Mutating a minibinder against a Capnocytophaga nitroreductase

The target is the oxygen-insensitive NAD(P)H nitroreductase of Capnocytophaga.

Target sequence: MNFLEIAQKRYAAKAYRNEKISEAKIKELAEILRLSPSSVNSQPWKFAIIGDEALKADLAAHSFFNEQKIKEASHLIVFFAYDDTAAFENHFKANQPQPVVDYYESVKAGDDEKAKAWFQKQVYLATGFFVAACGAEGIDATPMEGIDTAYYTEKLQVKGCKAVLAVAVGYHSEADGNHPSKTPKKRLPLEEVVEIR

Starting binder sequence: SSEEEDAKTEALLAKIRVYIIKARRYVEFELKKDPNDKKILQMGKDLDDKMKELEYLEKAFEAGADGVLEEAEKLEAELFEIEDNSVGV

Here is the predicted structure of the unmutated complex.
Amino acid sequence: MNFLEIAQKRYAAKAYRNEKISEAKIKELAEILRLSPSSVNSQPWKFAIIGDEALKADLAAHSFFNEQKIKEASHLIVFFAYDDTAAFENHFKANQPQPVVDYYESVKAGDDEKAKAWFQKQVYLATGFFVAACGAEGIDATPMEGIDTAYYTEKLQVKGCKAVLAVAVGYHSEADGNHPSKTPKKRLPLEEVVEIR
Amino acid sequence: SSEEEDAKTEALLAKIRVYIIKARRYVEFELKKDPNDKKILQMGKDLDDKMKELEYLEKAFEAGADGVLEEAEKLEAELFEIEDNSVGV
Repeated sequence: MNFLEIAQKRYAAKAYRNEKISEAKIKELAEILRLSPSSVNSQPWKFAIIGDEALKADLAAHSFFNEQKIKEASHLIVFFAYDDTAAFENHFKANQPQPVVDYYESVKAGDDEKAKAWFQKQVYLATGFFVAACGAEGIDATPMEGIDTAYYTEKLQVKGCKAVLAVAVGYHSEADGNHPSKTPKKRLPLEEVVEIR
Repeated sequence: SSEEEDAKTEALLAKIRVYIIKARRYVEFELKKDPNDKKILQMGKDLDDKMKELEYLEKAFEAGADGVLEEAEKLEAELFEIEDNSVGV
């Protein structure tokens, strides 16, 4: 499939049908997450793929208006960023050449909060990569900022990390009111956001 | 059938009500963190307007008015648009 076609067709599904993504496809999505790009290949992230219905329902109950779509979706993908900079640094410095470590230190500039903000930028880059990959695989995906990230962080216990956002994945319901045939995708005019020189 | 359409309408109105209530909880949650978040304040105003629209549709449905299902579907689409413009990715 042409990526322009993917960009045109994929949308934030608000209702999912009761169909599970196959185990083989889930393993492919896990590999896609692992292969996400990041600045200087820093990879300051962890991912959890939640297929267990009880855990998914528990997280859904702490996801505000996203509760129903999470319950309906095949899986919930939780995106984590490092929140413990020392934990990240121990791993990163052991695996990266000194010039790359120096670049990271310049981004941090002696401020843990700058490093953490930079980690979250990488997580958002991975989110965009993942959502595009889902579209290419014929899987519907709904990225969600509207979750209780503190509850997700405490519940899932990913060491040194905090939840940033989640993505519901599955197959849209025919009754989905947000389908582009019912609710056209809206974007700013091309010339307002893109300049070709 | 008419009975089937009424059942669908009632179910959709109830679903929309639950959605708005949970969306307002999100607004409250975010405003505790940043009471001056203009994006979230606007979301709250929009949700207040949609609750009023829902209440109108609920009364119209109870009165047996035609076309409530179609209006409820439109209201749901508008709520999804608010979601996407406020907190979507």

All structures, and the effect of every sequence change, are inferred from computational predictions rather than measured.

1. For binding to the target, Lys22Ile with Asp84Tyr is predicted to be highly detrimental. In the starting binder, Lys22 on helix 1 lies against target Phe64 and Phe65 and forms a salt bridge with target Glu67, while Asp84 on helix 3 pairs with target Lys14. The variant cannot be placed reliably on the target, possibly because both charge pairs are gone. The starting design remains the baseline, the best design so far.

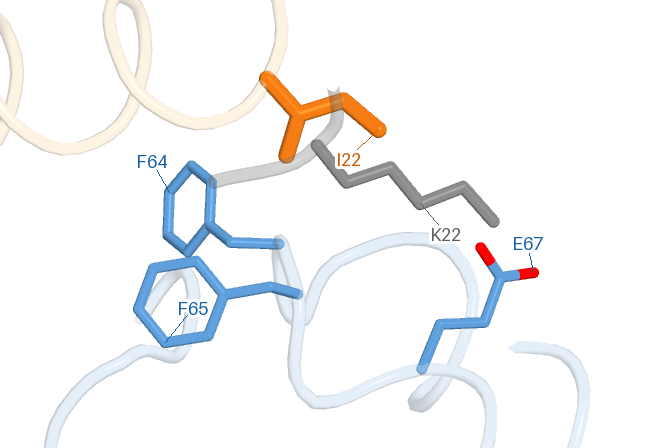
Lys22Ile near target Phe64, Phe65 and Glu67, with the old side chain in gray, the new one in orange and target residues in blue. Only one of the repeated predictions is pictured each time, with dashes for its possible hydrogen bonds; the text counts only contacts that most of the models share.

2. With Arg25Lys and Lys38Glu, predicted binding is about on par with the baseline. Binder position 25, on helix 1, only grazes target Phe64 with either side chain, and position 38, on helix 2, makes no lasting contact. Their peripheral location probably explains why even a charge reversal is tolerated. Neither mutation is kept.

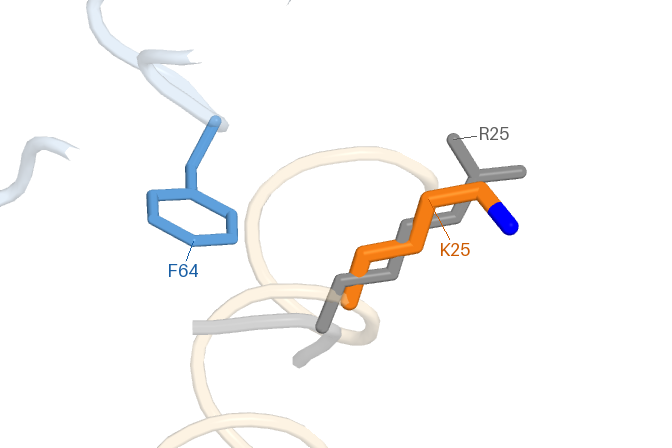
Arg25Lys beside target Phe64.

3. Swapping in Met43Trp, Phe80Asn and Asp84Asn is expected to give a stronger binder. On helix 2, Trp43 rests on target Phe65 as methionine did, but offers a broad aromatic face. On helix 3, Phe80 lay against target Lys14, Gly177 and Asn178; Asn80 keeps the Asn178 contact and makes a backbone hydrogen bond to Lys14. Binder Asn84 exchanges a salt bridge for hydrogen bonds to target Lys14 and Asn178, while binder Lys22 and Ala23 lose their packing against Phe65. The gain could come from the larger ring, the hydrogen bonds or both. All three mutations enter the baseline.

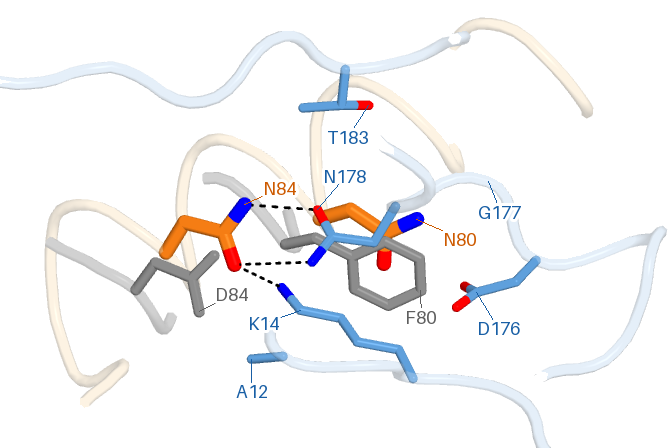
Phe80Asn and Asp84Asn with target Lys14, Gly177, Asn178 and neighbors.

4. Lys22Tyr with Trp43Lys is predicted to be very harmful to binding. Binder Lys22 had contacted target Phe64 and paired with Glu67, and Trp43 had covered target Phe65. No dependable complex emerges for the variant. Tyrosine cannot supply the salt bridge, and lysine brings a charge to an aromatic surface, so either could be responsible. The baseline stands.

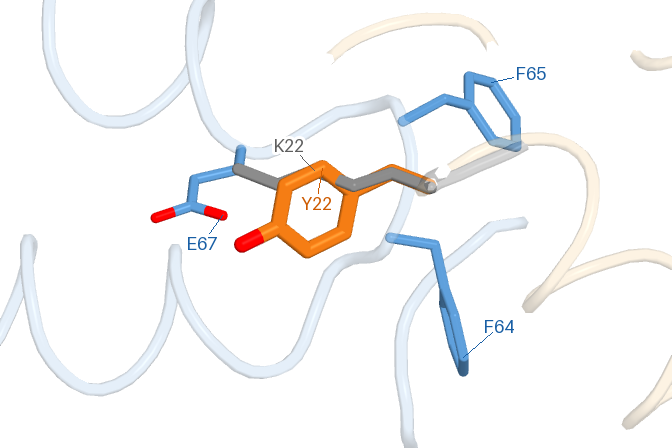
Lys22Tyr, overlaid on the baseline pose, with target Phe64, Phe65 and Glu67.

5. With the reversions Trp43Met and Asn80Phe, modelled binding is looser than the baseline. Met43 still touches target Phe65, and Phe80 again lies on target Lys14, Gly177 and Asn178, without the backbone hydrogen bond. Binder Lys22 and Ala23 regain their packing on Phe65, while binder Val89 loses target Glu145. Because Asn84 is retained, the result suggests that Trp43, Asn80 or both contribute in their own right. Both stay.

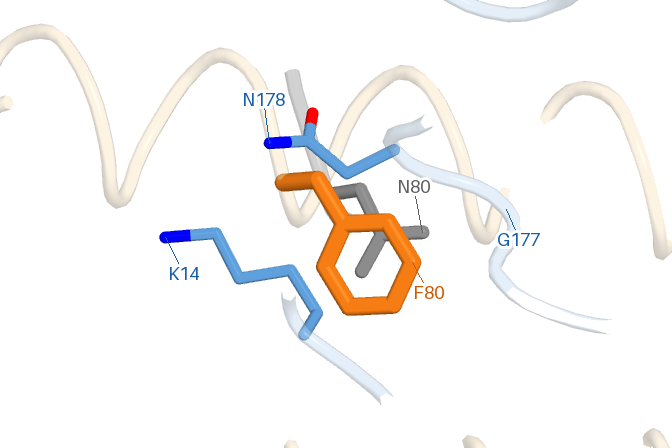
Asn80Phe with target Lys14, Gly177 and Asn178.

6. Introducing Lys22Gly, Glu81Gln and Asn84Asp is expected to leave a weaker binder. Gly22 has no side chain to reach target Glu67 and only brushes Phe64 and Phe65. On helix 3, neutral Gln81 gives up a salt bridge to target Lys186. Asp84 recovers its bridge to target Lys14 but lacks the hydrogen bond to Asn178, and binder Ala23 and Arg25 settle against the two phenylalanines. The lost charge pairs may outweigh these gains, though the three effects cannot be separated. The variant is set aside.

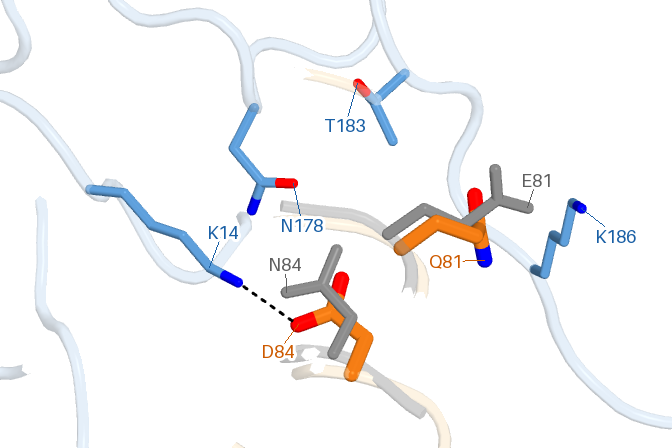
Asn84Asp and Glu81Gln with target Lys14, Asn178, Thr183 and Lys186.

7. For binding, the combination of Tyr19Gln, Tyr26Phe and Glu83Arg is computed to be severely detrimental. In the baseline, both helix 1 tyrosines press on target Phe65, and Tyr26 also meets Phe64 and Gly146. Glu83, on helix 3, bridges target Lys14 and Lys69. The variant has no trustworthy placement. An arginine facing two lysines is a plausible cause, but the loss of the Tyr19 ring or the Tyr26 hydroxyl may also count. Nothing is carried forward.

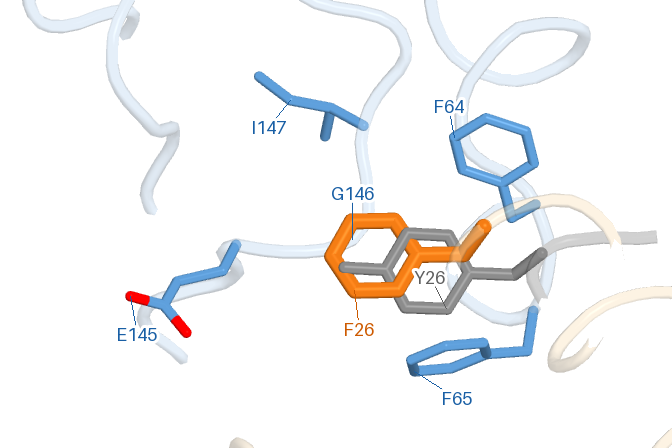
Tyr26Phe with target Phe64, Phe65, Glu145, Gly146 and Ile147.

8. With Ala23Gly and Val89Trp, predicted binding is tighter than the baseline. Binder position 23, on helix 1, hardly meets target Phe65 before or after. In the binder's terminal loop, Val89 touched only target Pro143 and Glu145. Trp89 keeps both, extends to target Tyr124 and Thr127, and hydrogen-bonds to Glu145. The indole, with its large surface and its donor group, is the likelier source of the gain, although it is not tested alone. Both mutations join the baseline.

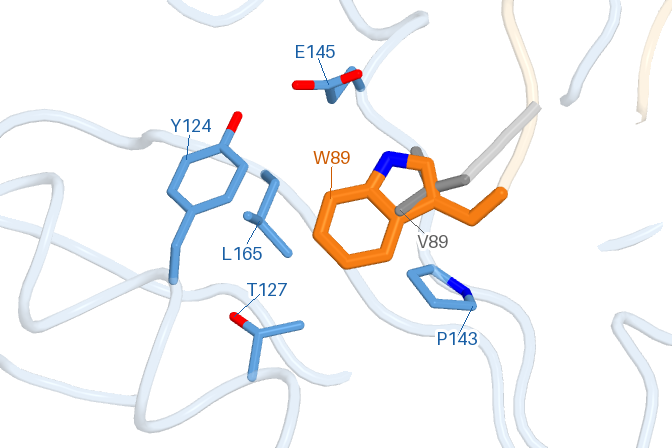
Val89Trp with target Tyr124, Thr127, Pro143, Glu145 and Leu165.

9. Swapping in Phe29Leu and Glu83Asp is expected to make a much weaker binder. On helix 1, Phe29 spanned target Phe64 and Asp148, whereas leucine reaches only Phe64. Asp83 keeps the salt bridge to target Lys14 but loses both the bridge to Lys69 and the contact with Phe65. Binder Trp89 also loses its hydrogen bond. Both mutations look conservative, yet both shorten a side chain, which suggests that reach matters at one or both sites. The baseline is unchanged.

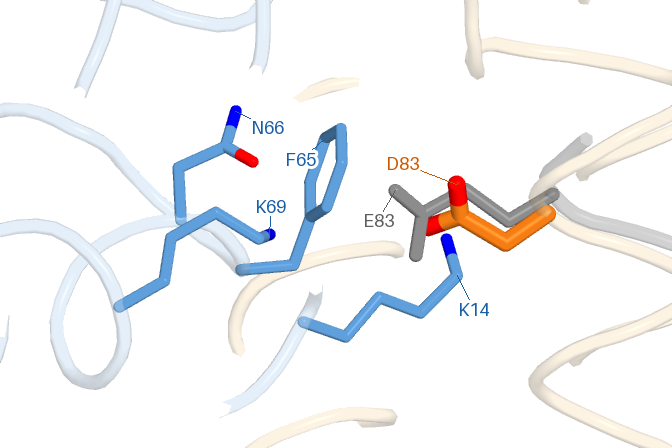
Glu83Asp with target Lys14, Phe65, Asn66 and Lys69.

10. Asn84Asp with Trp89Val is predicted to be unfavorable for binding. Val89 retreats to target Pro143 and Glu145, giving up Tyr124, Thr127 and the hydrogen bond. Asp84 stays well engaged, with a salt bridge to target Lys14 and a hydrogen bond to Asn178, although binder Asn80 loses its backbone bond to Lys14. The contacts point mainly to the missing indole, without excluding an effect of position 84. Neither mutation is adopted.

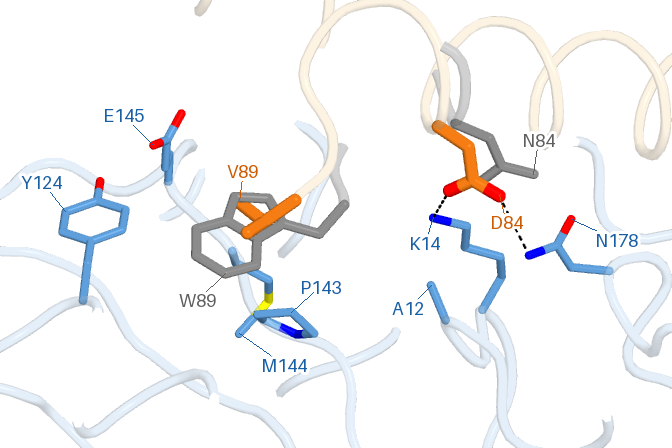
Trp89Val and Asn84Asp with target residues including Lys14, Tyr124, Pro143, Glu145 and Asn178.

11. With Tyr19Ala, Tyr26Arg and Asn80Asp, computed binding is far looser than the baseline. The first two mutations remove rings from the target's Phe64 and Phe65 patch. The third places a charge where Asn80 was hydrogen-bonding to target Lys14 and the backbone of Gly177. The variant's position on the target is uncertain, so the loss of aromatic packing is only a likely explanation. The baseline is retained.

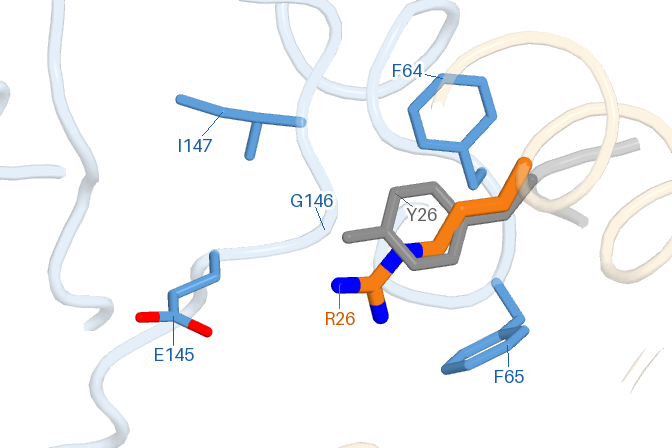
Tyr26Arg with target Phe64, Phe65, Glu145, Gly146 and Ile147.

12. Introducing Trp43Lys and Glu81Asn is expected to weaken the binder greatly. Trp43 had lain on target Phe65, and Glu81 had formed a salt bridge with target Lys186. No convincing bound arrangement is found. Lys43 also featured in the large decline of trial 4, which suggests that this site needs a nonpolar side chain, though a second mutation accompanies it each time. Both mutations are dropped.

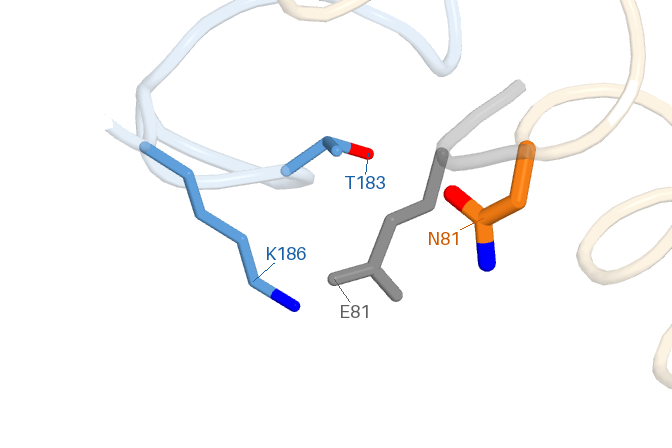
Glu81Asn with target Thr183 and Lys186.

13. For binding to the target, Asn80Tyr with Asn84Asp is predicted to be beneficial. Tyr80 trades the asparagine's hydrogen bonds for packing across target Lys14, Gly177 and Asn178. Asp84 forms a salt bridge with Lys14 while keeping a hydrogen bond to Asn178, and binder Glu81 gains contact with target Thr183. Asp84 also appeared in the less favorable variants of trials 6 and 10, so the benefit may lie in the tyrosine or in the pairing of a ring and a carboxylate around one lysine. Both mutations enter the baseline.

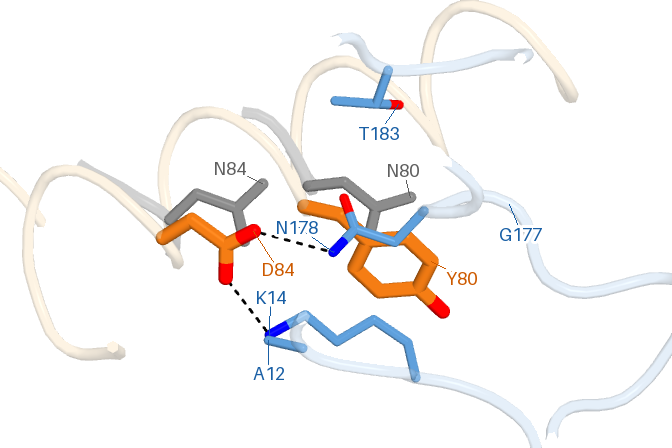
Asn80Tyr and Asn84Asp with target Ala12, Lys14, Gly177, Asn178 and Thr183.

14. With Tyr26Asn and Phe29Trp, modelled binding is much looser than the baseline. The two original rings shared target Phe64, with Tyr26 also covering Phe65 and Gly146, and Phe29 reaching Asp148. The variant finds no well-defined place on the target. Asparagine may be too small and polar for its site, tryptophan too bulky, or both. The baseline holds.

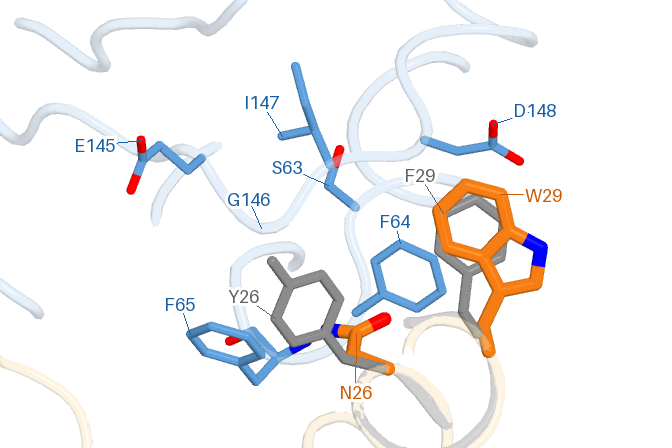
Tyr26Asn and Phe29Trp, overlaid on the baseline pose, with target Phe64, Phe65, Gly146, Asp148 and neighbors.

15. Swapping in Tyr19Phe, Glu83Thr and Trp89Phe is expected to leave a far weaker binder. Phe19 preserves the contact with target Phe65. Thr83 also touches that ring but loses the salt bridges to target Lys14 and Lys69. Phe89 keeps target Tyr124, Pro143 and Glu145 and adds Met144, but loses Thr127, Leu165 and the hydrogen bond. Binder Glu81, Asp84 and Val87 also shed contacts, while Lys22 regains target Phe65. The lost interactions at positions 83 and 89 seem the likeliest causes. The variant is not kept.

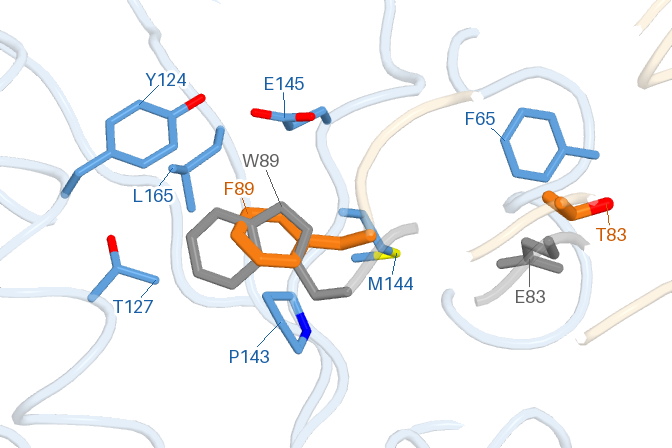
Trp89Phe and Glu83Thr with target Phe65, Tyr124, Thr127, Pro143, Met144, Glu145 and Leu165.

The best design overall is that of trial 13, predicted to bind far better than the start, with a confidently modelled interface. Its net mutations are Ala23Gly, Met43Trp, Phe80Tyr and Val89Trp, position 84 having returned to aspartate.

Final binder sequence: SSEEEDAKTEALLAKIRVYIIKGRRYVEFELKKDPNDKKILQWGKDLDDKMKELEYLEKAFEAGADGVLEEAEKLEAELYEIEDNSVGW

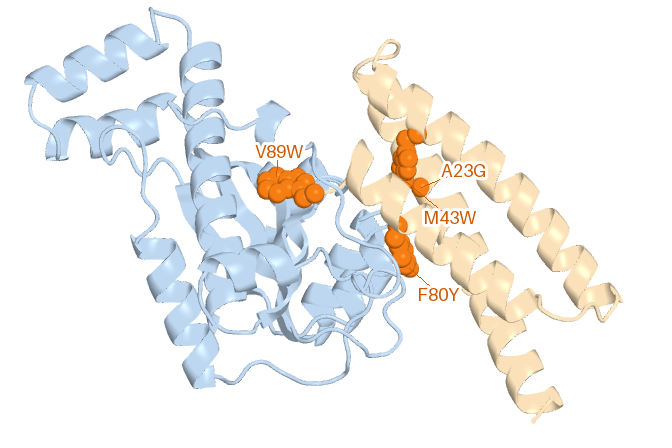
The final complex, with the target in pale blue, the binder in pale orange and side chains that differ from the start as orange spheres.

Since mutations always came in groups, the preferences of single positions are inferences. The predictions favor a largely aromatic surround for target Phe64 and Phe65, built from binder Tyr19, Tyr26, Phe29, Trp43 and Val87. They also favor matched charges beside it: binder Lys22 with target Glu67, a full-length glutamate at 83 between target Lys14 and Lys69, and probably Glu81 near target Thr183 and Lys186. Around target Lys14 and Asn178, asparagines at binder positions 80 and 84 serve, but tyrosine with aspartate does better. At position 89, tryptophan is favored, spreading across target Tyr124, Thr127, Pro143 and Leu165 while hydrogen-bonding to Glu145. The predictions disfavor small, polar or charged replacements in the aromatic surround, loss of the positive charge at 22, a shortened or reversed acid at 83, and a smaller side chain at 89.